# Substitutions in a nanobody against a Flexivirga DUF4352 domain-containing protein

Target, the Flexivirga DUF4352 domain-containing protein: MINGDSSGKFKLAVKSMVKAPASAYAAANLNKSNGTLYYVNFDVTNLGGSKYGFHPTSVNMFELRPVFGASQKGRTGGAPLQDMPGCKAGSYTNMSVGQTASACYFYQITGPAPTQVMWYDFTTKIVWSK

Starting nanobody, numbered sequentially: EVQLVESGGGLVQPGGSLRLSCAASGYTSDIDIMGWYRQAPGKGREFVAAISYFGNTHYADSVKGRFTISRDNSKNTVYLQMNSLRAEDTAVYYCAALSDSEGFRLYWGQGTQVTVSS

Co-folded model of the target and the binder:
Amino acid sequence: MINGDSSGKFKLAVKSMVKAPASAYAAANLNKSNGTLYYVNFDVTNLGGSKYGFHPTSVNMFELRPVFGASQKGRTGGAPLQDMPGCKAGSYTNMSVGQTASACYFYQITGPAPTQVMWYDFTTKIVWSK
Amino acid sequence: EVQLVESGGGLVQPGGSLRLSCAASGYTSDIDIMGWYRQAPGKGREFVAAISYFGNTHYADSVKGRFTISRDNSKNTVYLQMNSLRAEDTAVYYCAALSDSEGFRLYWGQGTQVTVSS
């Protein structure tokens, strides 16, 4: 589905986008005034061709993000290095070709709840809708 | 609107180092992610590294361990320290910034040439 050059080919499936529990703000040391915290859970499948190995956190957090509306402001928190309440950290361990693994990125967003997540790498655009 | 100005590119020998800088100006309060892409001749743009407003980093596997991204939020400036450079790192390096104002907004610098050759 996605061709990442040095990361090879992979398949990406967004499984959920959910509001984080209140405890997550303290766990991540986040200021609530920057918006509501959302988790994006996804599965990634290594389809081969990576030059340097492929792991769940090879998915570029810069290219996977919620779709922000006109009245929204969001900040990407990145892949957690440790588990957060409801957001399981992705592994840095290389995946075998054909293997699927899960990861979670988090975002802080003002305004209404986002309804879509987008992957855009300037070649491939994929949108997941609720 | 946001303007990005890159500096620090040049010619360097294999194994050498360069430090790229990119300063953002204009409506910078909405910028979240700053980072770097690169484009070698005949290839598409390739992600290199990015850093969030909160300091979380993401590196392409091809540069992990050799490149370090950092930012100074008070100056709206992102830096890329490139060590142990290889011929395969030769490319035009583009600064990128993402704004969360009025939906997804992506801004690009004009690029700076990095050439690694003996």

All structures and outcomes were computed rather than measured, so each verdict on binding is a prediction drawn from a modelled interface.

## Y53F and H58R

Both substitutions lay in CDR2, where Y53 had rested against target R75 and H58 against target M61. The mutant was predicted to be less able to bind than the starting design, which remained the reference. It had no reliable pose, so the loss of the tyrosine hydroxyl could not be separated from the arrival of a long, positive arginine.

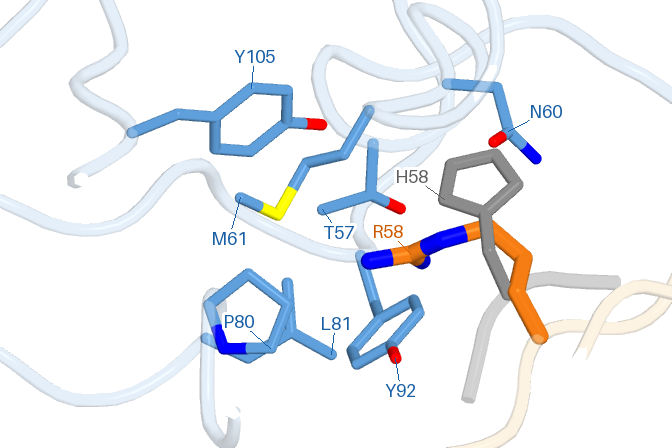
H58R near target T57, M61 and Y105, with the old side chain gray, the new one orange and target residues blue. In every panel, a dashed line is a polar contact in that particular model; the text counts only contacts that most of the models share.

## S52H

S52 in CDR2 had only grazed target M61, T76 and G77. S52H was flagged as probably far looser than the reference. No dependable pose emerged, but the small serine may have occupied a gap too narrow for an imidazole ring.

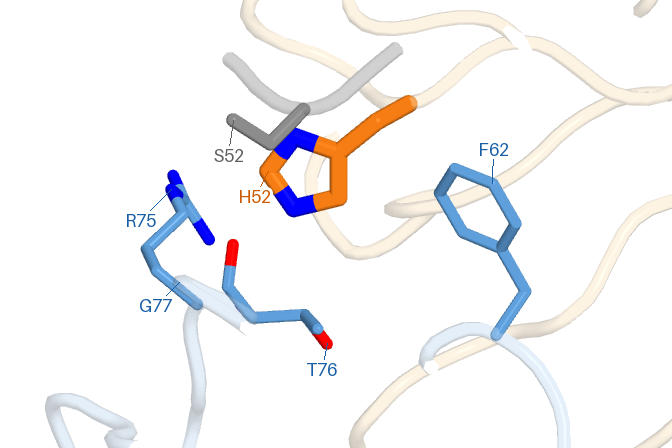
S52H with target F62, R75, T76 and G77.

## D32E and D100S

D32 in CDR1 had contacted target R75 and T76, hydrogen-bonding to the latter's side chain and backbone. D100 in CDR3 had touched target F68 and G74 and bonded to the G74 backbone. With both substitutions, the binder likely ranked far below the reference. Its placement was uncertain. Lengthening one aspartate or removing the other's carboxylate could have disturbed these hydrogen bonds, which depend on precise geometry.

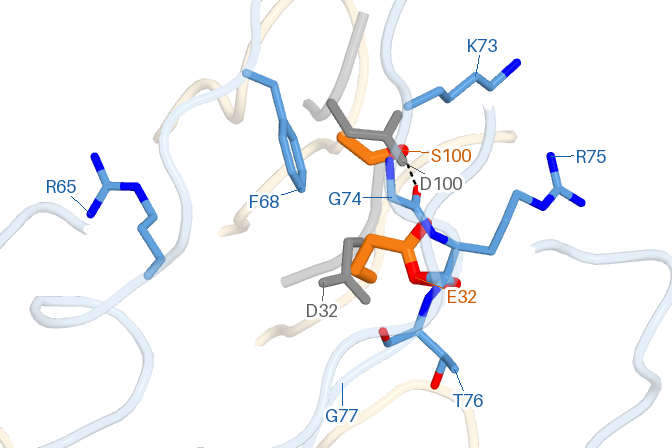
D32E and D100S with target F68, G74, R75 and T76.

## D32E and H58R

This mutant lengthened D32, the CDR1 partner of target T76, and replaced CDR2 H58 beside target M61. The predicted effect on the binder's hold was a large loosening. No pose could be trusted, and since each substitution had appeared only with a partner, neither could be blamed alone.

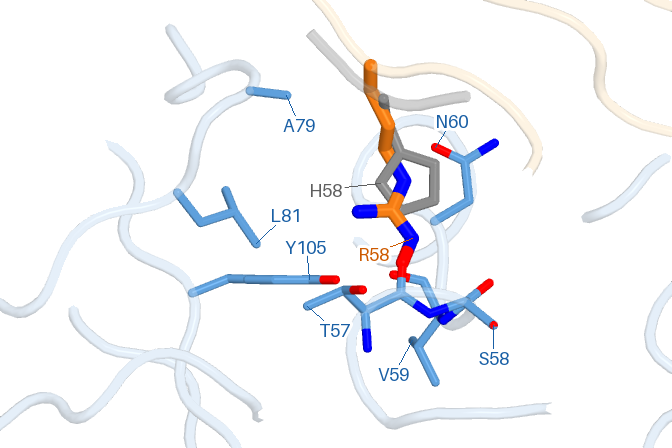
H58R with target T57, N60, L81 and Y105.

## Y53D

An aspartate replaced the CDR2 tyrosine whose ring had lain against target R75. The Y53D mutant was expected to be about as able to bind as the reference, and was not carried forward. D53 formed a salt bridge with R75, suggesting that charge pairing roughly compensated for the lost aromatic packing.

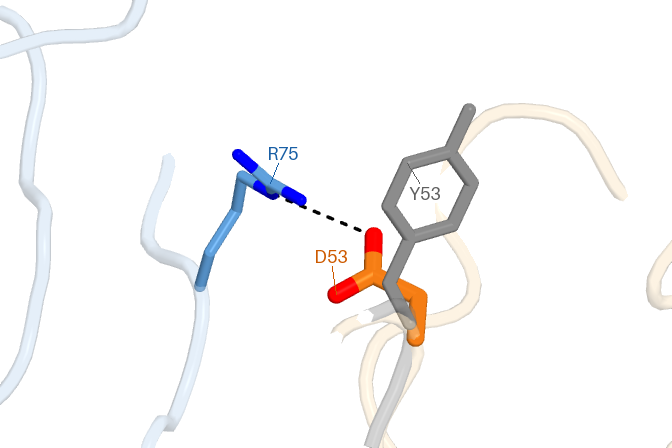
Y53D beside target R75.

## D30Y

D30 in CDR1 had leaned on target K73 and formed a salt bridge with it. D30Y came out as probably looser than the reference. The mutant could not be placed reliably, but a neutral tyrosine cannot supply that salt bridge, a plausible reason for the decline.

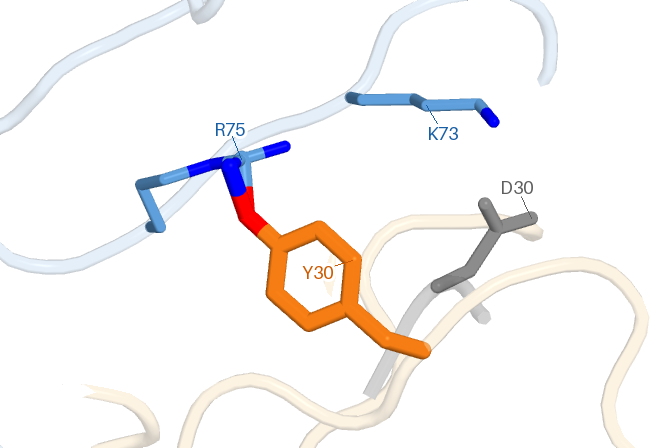
D30Y with target K73 and R75.

## D30F and E102K

Phenylalanine replaced the CDR1 partner of target K73, and lysine replaced CDR3 E102, which had brushed target G69, A70 and Q72. With this pair, the binder likely ranked below the reference. The new contacts were unresolved. Losing the D30 charge would fit both aromatic replacements, although an added lysine near a basic stretch of the target might also have contributed.

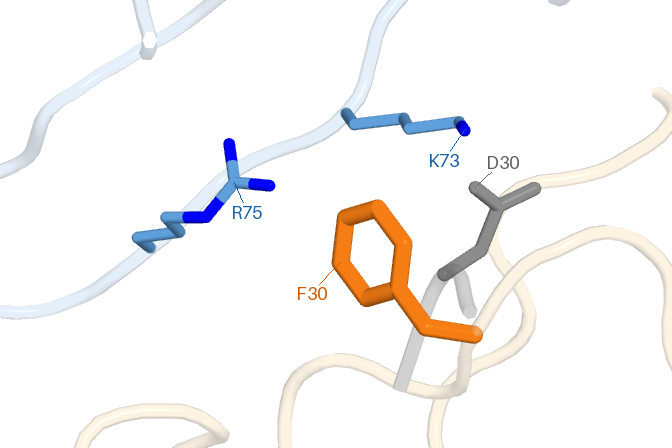
D30F with target K73 and R75.

## I33V and E102G

I33 in CDR1 had sat against target F62 and T76, while E102 in CDR3 had skimmed the target loop around G69. The modelled hold on the target became far tighter, and this mutant became the reference.

V33 kept those contacts and added target M61. G102 stayed marginal, near target F68, G69 and Q72, and binder N56 gained a hydrogen bond to the target A79 backbone. The smaller valine may have let the surfaces settle closer, or glycine may have relaxed CDR3. Neither substitution was tested alone.

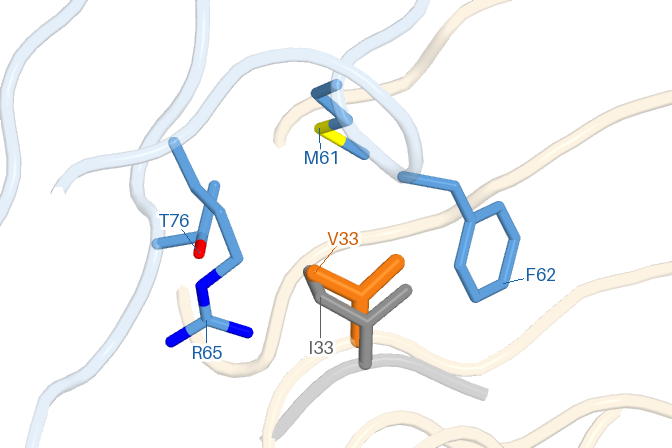
I33V with target M61, F62, R65 and T76.

## V33M and D100E

In the new reference, CDR1 V33 touched target M61, F62 and T76. CDR3 D100 contacted target K73, G74 and R75, with a backbone hydrogen bond to G74 and a salt bridge to R75. The substitutions were predicted to leave the binder far less able to bind.

M33 lost M61, while E100 kept its hydrogen bond and salt bridge but packed only against K73. Binder N56 lost its bond to target A79, and binder K43 came near the like-charged target K51. The longer side chains may have shifted the whole binder.

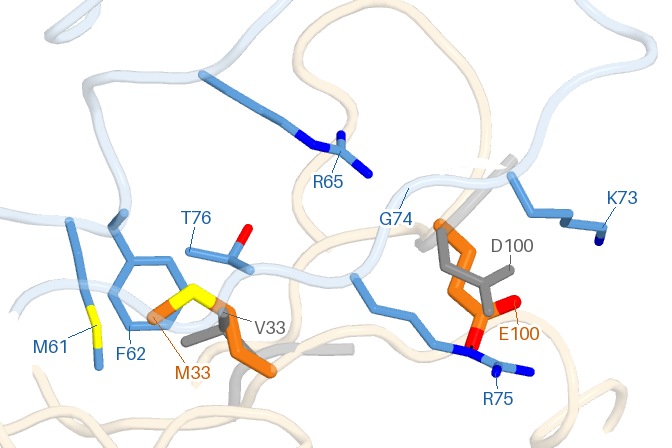
D100E and V33M with target M61, F62, K73, G74 and R75.

## H58N

H58 in CDR2 had rested against target M61 and Y105. H58N was flagged as probably tighter than the reference and was carried forward with I33V and E102G. N58 stayed against M61 and hydrogen-bonded to the backbone of target T57 and M61. The compact amide apparently suited these backbone groups well enough to outweigh losing Y105 and the contact between binder W108 and target F122.

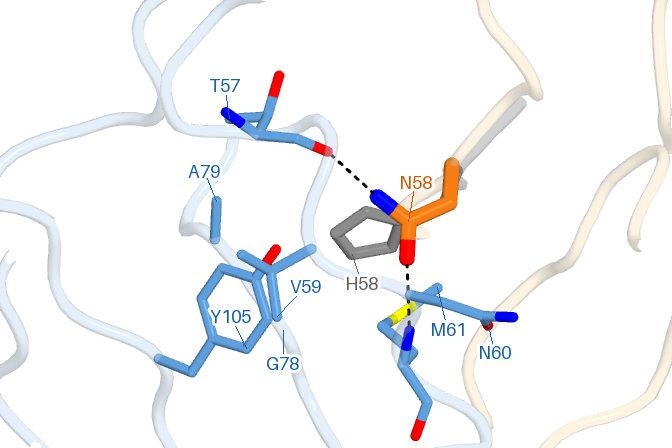
H58N with target T57, N60, M61 and Y105.

## N58R and L98F

N58 in CDR2 had bonded to the target backbone at T57 and M61, and L98 in CDR3 had contacted target F62 and R65. With both enlarged, the binder likely ranked far below the reference. No credible pose resulted. Arginine may have broken the amide's bonds, or phenylalanine may have crowded F62. Every mutant containing R58 fared worse, but always with a second substitution.

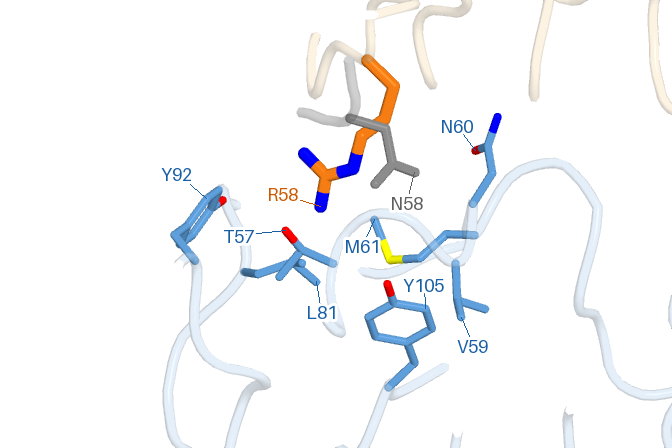
N58R with target T57, M61, Y92 and Y105.

## N56I

N56 in CDR2 had hydrogen-bonded to the backbone of target G77 and A79 and touched G77 and L81. The predicted hold was neither appreciably tighter nor looser, so the reference kept N56. I56 lay against target A79, L81 and F106, and binder D61 gained contact with target S7. Hydrophobic packing seemed to offset the lost hydrogen bonds.

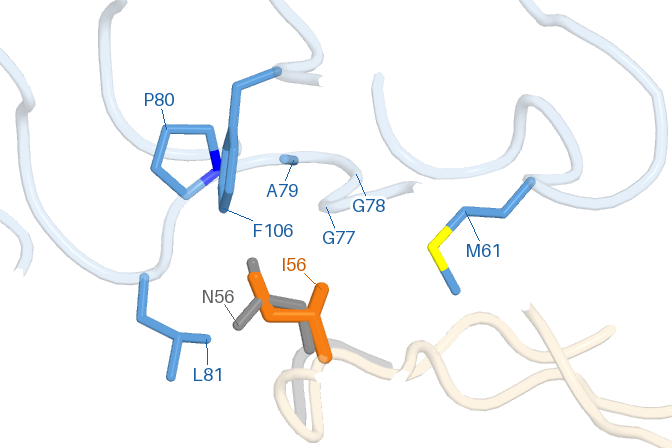
N56I with target G77, A79, L81 and F106.

## F104V

F104 in CDR3 had nestled among target E63, R65, M118 and Y120. F104V was expected to leave the binder far less able to bind than the reference. V104 reached only target R65 and F68. Binder S99 lost its backbone bond to R65, and binder D100 lost its salt bridge to target K73 and backbone bond to target G74. The ring probably both filled this patch and braced the loop.

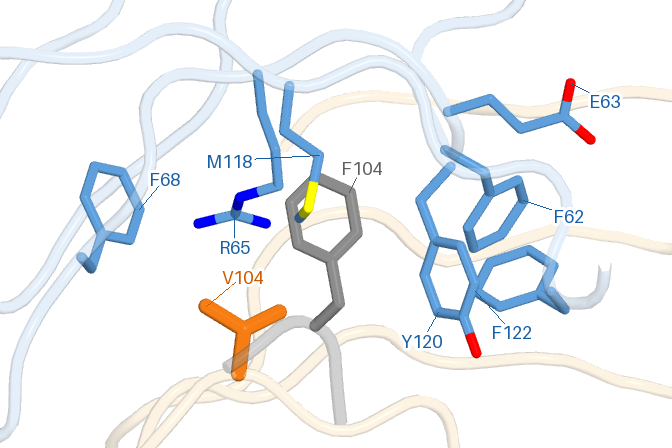
F104V with target E63, R65, F68, M118 and Y120.

## V33W and F54V

V33 in CDR1 had touched target F62 and T76, and F54 in CDR2 had spanned target L30, R75, T76, G77 and F106. The pair was flagged as probably far looser than the reference. Without a reliable pose, the cause stayed open: tryptophan may have been too bulky, or valine too small to cover the phenylalanine's patch.

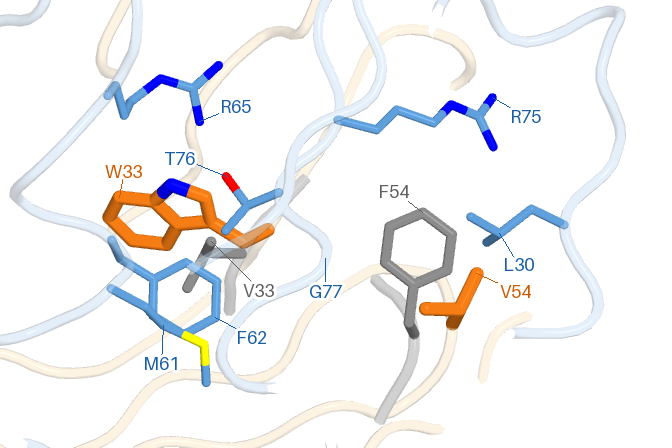
F54V and V33W with target L30, F62, R75 and T76.

## F104I

Isoleucine replaced the CDR3 ring that had contacted target E63, R65, M118 and Y120. With F104I, the binder likely ranked far below the reference. I104 retained only R65. Binder S99 and S101 lost their backbone bonds to R65, and binder D100 exchanged its salt bridge with target K73 for packing against target F68 and G74. As with valine, hydrophobicity alone seemed unable to replace the ring's reach and flat shape.

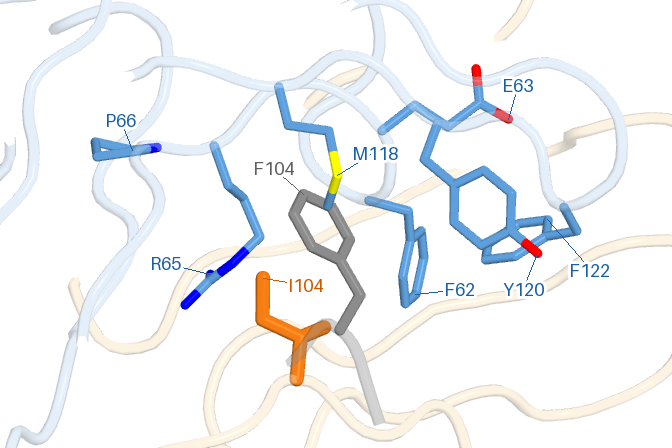
F104I with target E63, R65, M118 and Y120.

## I33V, H58N and E102G together

The best design carried these three substitutions and had a confidently modelled interface. It was predicted to bind far better than the start.

Final sequence: EVQLVESGGGLVQPGGSLRLSCAASGYTSDIDVMGWYRQAPGKGREFVAAISYFGNTNYADSVKGRFTISRDNSKNTVYLQMNSLRAEDTAVYYCAALSDSGGFRLYWGQGTQVTVSS

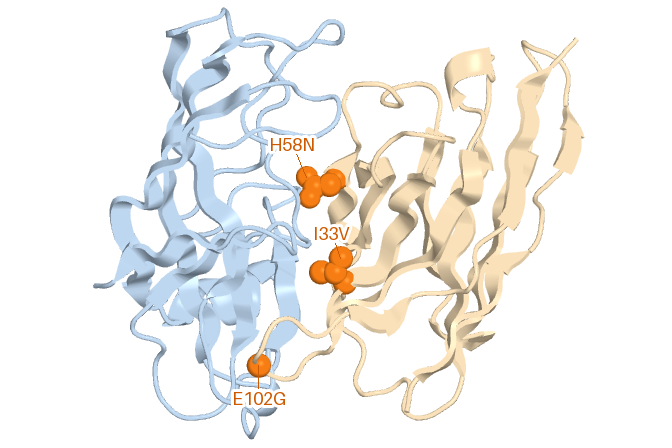
The final complex, with the target pale blue, the binder pale orange and the side chains that differ from the start as orange spheres.

## What the predictions favored

The modelled interface gathered binder V33, Y37, F47, A50, A96, L98 and L106 around target F62, while binder F54 covered the patch near target L30 and F106. The predictions favored a small hydrophobic residue at 33, although valine arrived with G102 and the larger replacements also had partners. The evidence for phenylalanine at binder 104 was more direct, as both branched replacements were costly alone.

Target K73 and R65 were met by acidic binder residues D30, D32 and D100, and every mutant altering one ranked lower, though only D30 was changed alone. Compact polar side chains were favored near target M61: serine at binder 52 and asparagine at 58. Binder positions 53 and 56 were more permissive, accepting either packing or polar interactions.

The predictions argued against histidine at 52, aromatics at 30 and losing the ring at 104. Less conclusively, they disfavored arginine at 58, bulk at 33 and longer acids at 32 or 100.